Student: The target is Cmr5 from Ignavibacteria, a protein of type III-B CRISPR systems. Its site is a mostly helical surface with adjoining loops.

Target sequence: MNKKVNQQIPKALEAIKTSKMANDDNIVDKEFKGYIASMGASIIQSGLIATLAFYSNEQSQAKKRLNLLRAIMLLIDSTSDKELLNYVLSNTNNGTNKIEIDKFEKNISTSLVALKLALRTFKQKEL

Starting minibinder, 64 residues: SIRRQLDALLERTLELFEEARREDDPEEREAFRRNAEKFWSIYEGMLENGEVPEEARRRYRAAA

Computed backbone of the complex, before any changes:
């Protein structure tokens, strides 16, 4: 297990609650494991900015994906109130700064693994 | 890479406009169009100097 992932797990537990991935009874929809896996794959296949854009849309089914993005934002910079897509765009010259994009890809990938592991401590709700 | 992301954003923009044309619910149709326009805006922002390839502009105009 990566040391960076282990250091993030306590923060990931808090992020799951704060982002509303977990409800007030600390129950999490089973869909989030799938959303985490799909986001990881999409970053590899389509790239970071495109993936964040896909997850940021306001479709009727998108609210749970927005909760996941909020949890990641809390792990990346808990002091920012920006949406993750906008945060990354503003810090990467609209996605054109390759060095900064690569840094965000690594950090967000670490956050996704930490969230996946932290989710295991929550009760899972059947769809 | 930036090229991979530009291709994905353009393709998704066009797909969302197509979804809008097939959607019977006016509210959902407008949501598809708003998302398509958002993806297009991000696509434009990632291009050098905002210079949109003419083929991409034609496809956008035809789809919108």
């Amino acid at each position: 297990m990566n040391k960076k992932v282990n250091q993030q797990i306590p923060k990931a537990l808090e992020a799951i609650k704060t982002s509303k991935m977990a409800n007030d009874d600390n129950i999490v929809d089973k869909e989030f494991k799938g959303y985490i896996a799909s986001m990881g794959a999409s970053i590899i296949q389509s790239g970071l900015i495109a993936t964040l854009a896909f997850y940021s849309n306001e479709q009727s089914q998108a609210k749970k994906r927005l909760n996941l993005l909020r949890a990641i934002m809390l792990l990346i910079d808990s002091t920012s109130d920006k949406e993750l897509l906008n945060y990354v765009l503003s810090n990467t010259n609209n996605g054109t700064n390759k060095i900064e994009i690569d840094k965000f890809e690594k950090n967000i990938s670490t956050s996704l693994v930490a969230l996946k592991l932290a989710l295991r401590t929550f009760k899972q709700k059947e769809l | 890479s930036i090229r991979r992301q530009l291709d994905a954003l353009l393709e998704r923009t066009l797909e969302l406009f197509e979804e809008a044309r097939r959607e019977d619910d006016p509210e959902e149709r407008e949501a598809f169009r708003r998302n398509a326009e958002k993806f297009w805006s991000i696509y434009e922002g990632m291009l050098e100097n905002g210079e949109v390839p003419e083929e991409a502009r034609r496809r956008y105009r035809a789809a919108a």

How do they meet?

Tutor: The binder's first helix lies along target Gln45 to Phe54, while its second reaches target Ile49, Ala53, Phe54 and the loops around Asn57 and Gly95. All structures and binding effects here are computed, not measured, and may be mistaken.

Student: What does R12Y+F32Y do?

Tutor: It is predicted to impair binding severely. Binder Arg12, in helix 1, rests against target Phe54, and binder Phe32, in helix 2, against target Gln59. With two tyrosines the binder has no reliable placement, and neither mutation can be blamed alone. The starting design remains the reference.

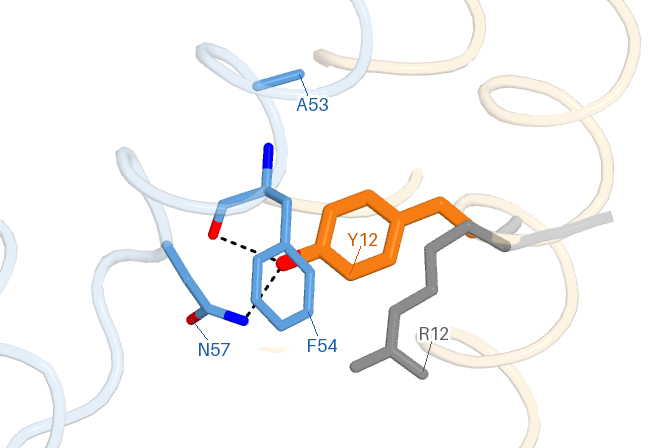
R12Y near target Ala53, Phe54 and Asn57, with the old side chain gray, the new one orange and target residues blue. Each close-up shows one of several predicted models, with close polar atoms joined by dashes; the text follows the consensus of the predictions, so the two can differ.

Student: And Q5N+R12Q?

Tutor: Predicted affinity is higher, making this the reference. Binder Asn5 keeps glutamine's hydrogen bonds to the backbone of target Ile49 and Ala50, and adds bonds to that of Ser46 and Leu48. The shorter amide may draw helix 1 closer, since binder Ala8 now meets target Ser46. Binder Gln12 only grazes target Phe54, and its share is unclear.

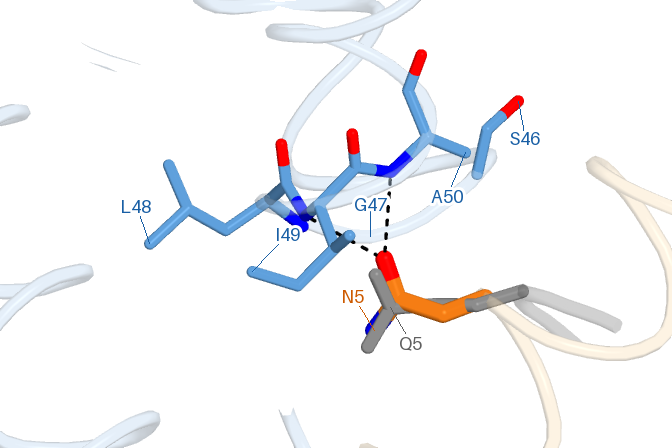
Q5N beside target Ser46 to Ala50.

Student: What about F39E+G45L?

Tutor: The modelled interaction gets stronger, and both helix 2 mutations carry forward. Binder Glu39 keeps the contact with target Ala53 but trades packing against Phe54 for a hydrogen bond to Asn57, whose amide suits a carboxylate. Binder Leu45 leans on target Asn94, which glycine hardly reaches. Either could contribute.

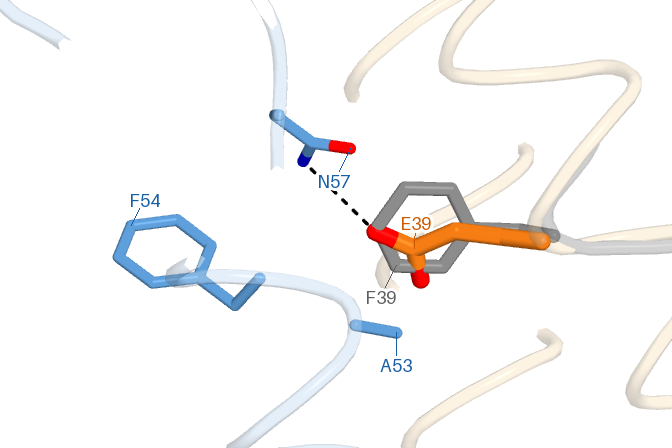
F39E with target Ala53, Phe54 and Asn57.

Student: How does N35D+M46L fare?

Tutor: It scores far below the reference, with no dependable complex. Binder Asn35 hydrogen-bonds to the backbone of target Glu58, where an aspartate might be repelled. Binder Met46 lies against target Ile49 and Gly95, where branched leucine might fit poorly.

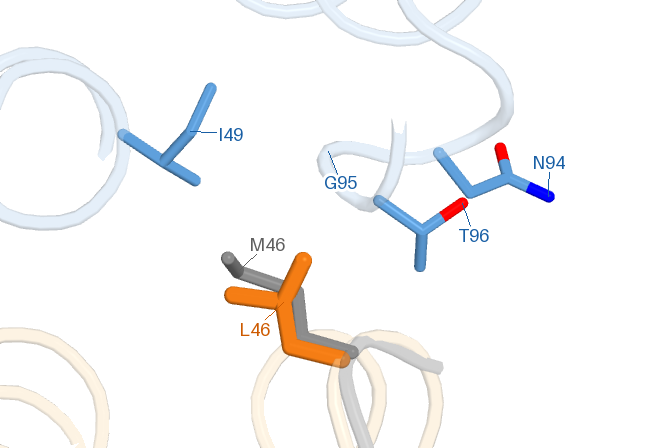
M46L laid onto the earlier pose, near target Ile49 and Gly95.

Student: What happens with Q12Y+K38M?

Tutor: Predicted affinity is much lower, and the placement is uncertain. In the reference, binder Gln12 hydrogen-bonds to the backbone of target Ala50, which a bulky ring probably cannot reproduce. Binder Lys38 only skims target Ser56 and Leu85, though losing its charge could also matter.

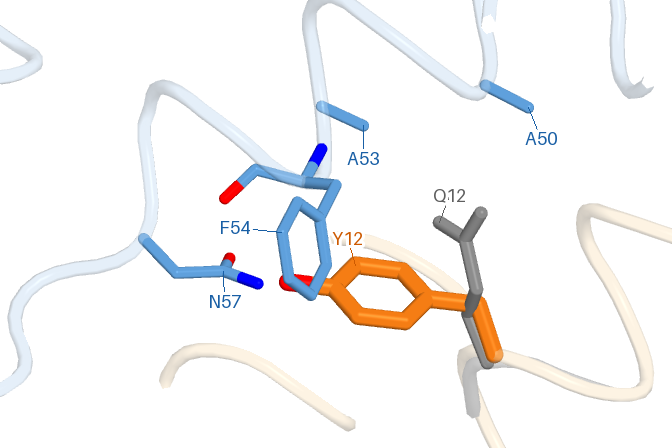
Q12Y overlaid on the earlier pose, with target Ala50, Ala53, Phe54 and Asn57.

Student: And the reversions N5Q+L45G?

Tutor: Predicted binding is essentially unchanged, so the reference stays. Binder Gln5 gives up the bonds to target Ser46 and Leu48, and binder Gly45 loses most contact with target Asn94. New contacts, including binder Arg4 with target Gln45, may compensate.

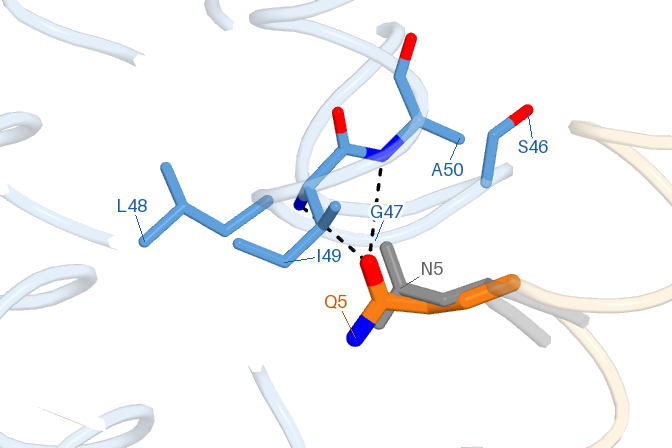
N5Q alongside target Ser46 to Ala50.

Student: What about N5A+L45F, at the same positions?

Tutor: This mutant scores far lower and finds no convincing pose. Alanine lacks the amide that binder Asn5 offers the target backbone, a plausible cause, but phenylalanine might also crowd target Asn94.

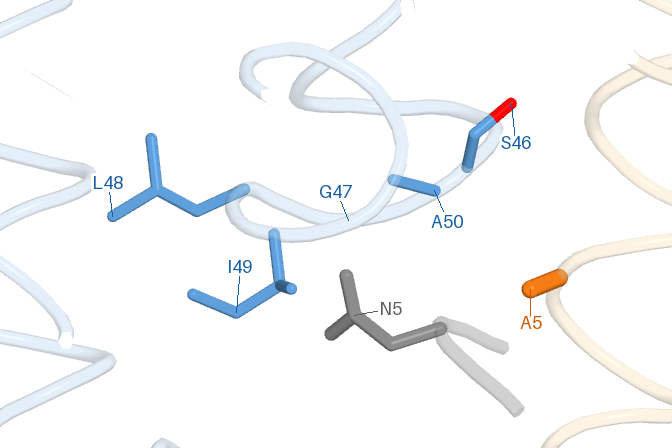
N5A facing target Ser46 to Ala50.

Student: What does N5F+E39S give?

Tutor: A much weaker modelled interaction, with no settled arrangement. A ring at binder position 5 cannot replace the amide's hydrogen bonds, and binder Ser39 may be too short to reach target Asn57.

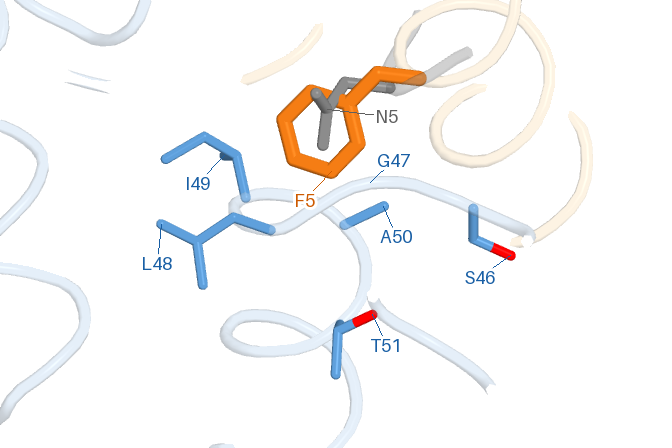
N5F placed on the earlier pose, by target Ser46 to Thr51.

Student: And L16V+E39R?

Tutor: It is predicted to impair binding greatly. Binder Arg39 loses glutamate's bond to target Asn57 and only brushes that helix, while binder Asn35 shifts its hydrogen bond from target Glu58 to Asn57. Binder Val16 loses leucine's already faint contacts. That suggests position 39 matters more, without isolating it.

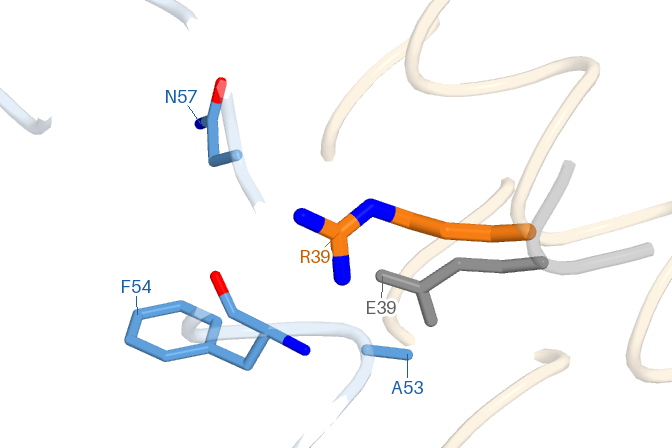
E39R near target Ala53, Phe54 and Asn57.

Student: How about N5Q+N35M?

Tutor: Predicted affinity falls sharply, and no trustworthy pose emerges. Binder Gln5 is tolerated in other designs, so suspicion falls on Met35, which has no amide to offer the backbone of target Glu58.

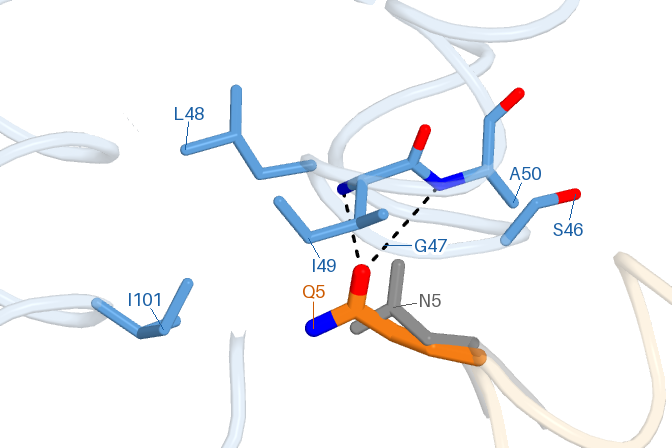
N5Q with target Ser46 to Ala50 and Ile101.

Student: What follows from I2L+R34E?

Tutor: The mutant scores far below the reference and cannot be placed reliably. Binder Arg34 forms a salt bridge with target Glu58, so glutamate probably turns attraction into repulsion. Leucine may also disturb the fit of binder Ile2 against target Thr96 and Lys98.

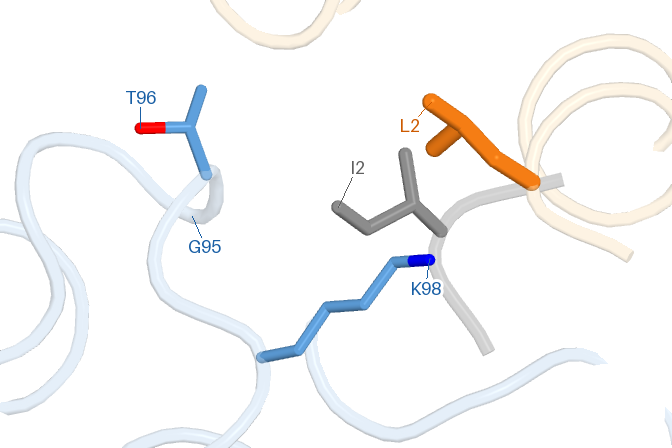
I2L superimposed on the earlier pose, near target Gly95, Thr96 and Lys98.

Student: And R3E+L45G?

Tutor: This pair is predicted to improve binding and becomes the reference. The contacts don't explain why: binder position 3 has no lasting target contact before or after, and Gly45 gives up packing against target Asn94. Leucine there appears dispensable.

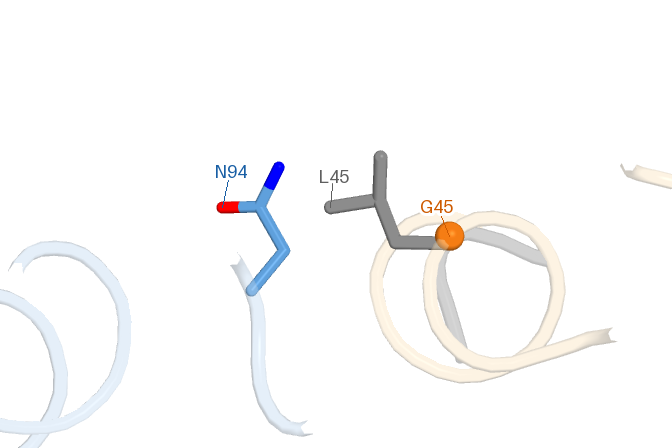
L45G next to target Asn94.

Student: What does L9I+L16Q do?

Tutor: The modelled interaction gets weaker. Binder Ile9 meets target Ala50 as leucine does, and binder position 16 stays marginal near target Asn57, so the contacts say little. Isoleucine's branching near the backbone may suit helix 1 less well.

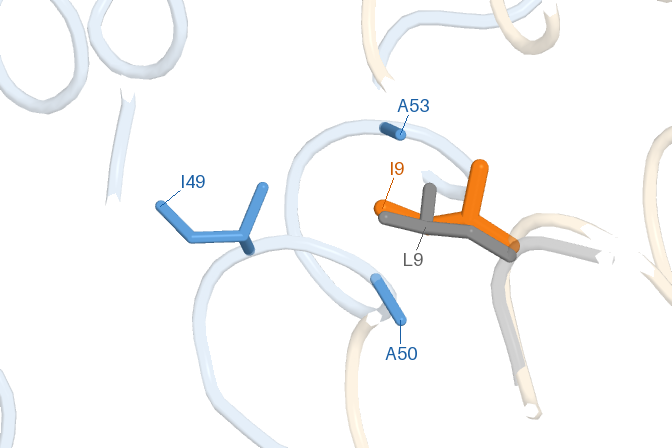
L9I with target Ile49, Ala50 and Ala53.

Student: What about E28R+E48P?

Tutor: It scores above the reference and replaces it. Binder Arg28 loses glutamate's faint touch on target Gln59, and loop position 48 holds no stable target contact either way. Elsewhere, binder Lys38 gains a hydrogen bond to target Asn57, while binder Phe32 leaves target Gln59. The benefit may be indirect, perhaps from proline stiffening the loop.

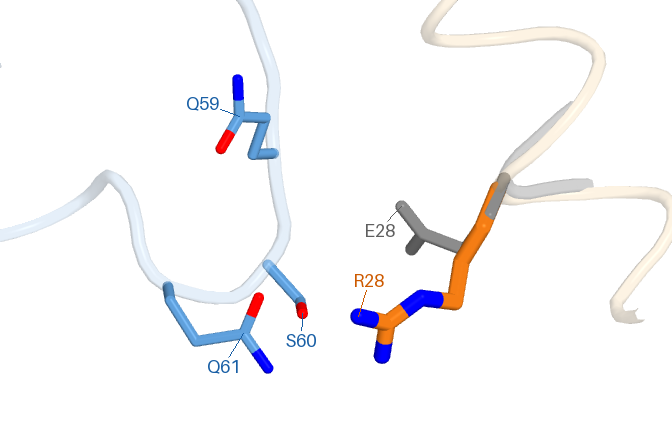
E28R near target Gln59, Ser60 and Gln61.

Student: How does L9V+Q12L compare?

Tutor: Predicted affinity is far lower, with the docking unresolved. Both binder positions engage target Ala50 in the reference. Valine may fall short of Leu9's packing, and leucine lacks Gln12's hydrogen-bonding amide.

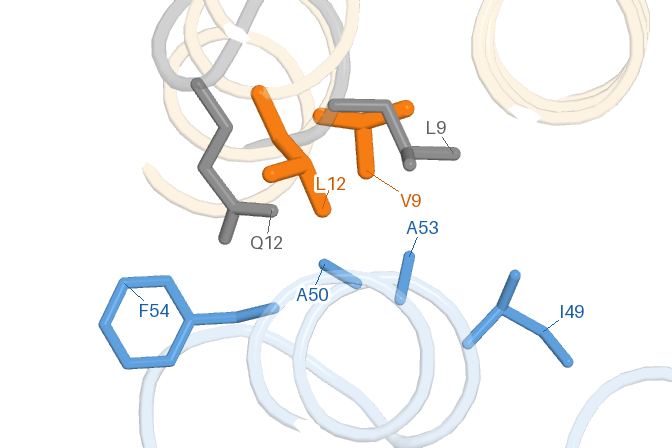
Q12L and L9V beside target Ile49, Ala50, Ala53 and Phe54.

Student: And R4K+N5Q?

Tutor: It is predicted to impair binding. Binder Lys4 preserves arginine's bond to the backbone of target Ile44. Binder Gln5, however, loses the backbone-to-backbone bond with target Ser46, and binder Lys38 lets go of target Asn57. Those losses may explain the drop, though lysine could contribute.

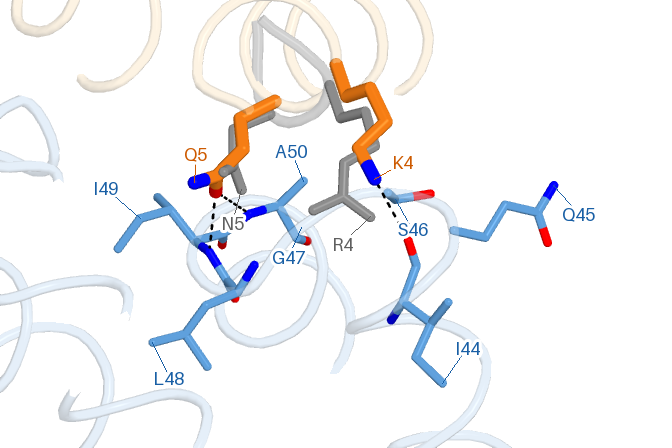
N5Q and R4K along target Ile44 to Ala50.

Student: Which design comes out best overall?

Tutor: The one carrying R3E+Q5N+R12Q+E28R+F39E+E48P. It scores far above the start, with a confidently predicted interface.

Its sequence: SIERNLDALLEQTLELFEEARREDDPERREAFRRNAEKEWSIYEGMLPNGEVPEEARRRYRAAA

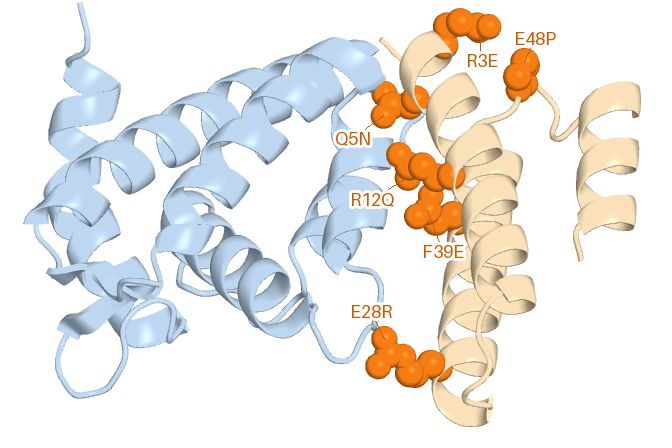
The final complex, with the target pale blue, the binder pale orange and side chains that differ from the start as orange spheres.

Student: So what does this target want from a binder?

Tutor: The predictions favor amides that hydrogen-bond to its backbone: binder Asn5 at target Ser46 to Ala50, Gln12 at target Ala50, and Asn35 at target Glu58. They also favor charged partners for the loop, with binder Arg34 pairing with target Glu58, and binder Lys38 and Glu39 bonding to target Asn57. Hydrophobic packing comes from binder Ile2 on target Thr96 and Lys98, Leu9 on target Ala50, Ile42 on target Leu85 and Leu89, and Met46 on target Ile49.

Because the mutations come in pairs, individual warnings are tentative. Still, the predictions argue against hydrophobic or aromatic replacements for the binder's amides at 5, 12 and 35, acids at 34 or 35, arginine or serine at 39, and reshaping the side chains at 2, 9 and 46.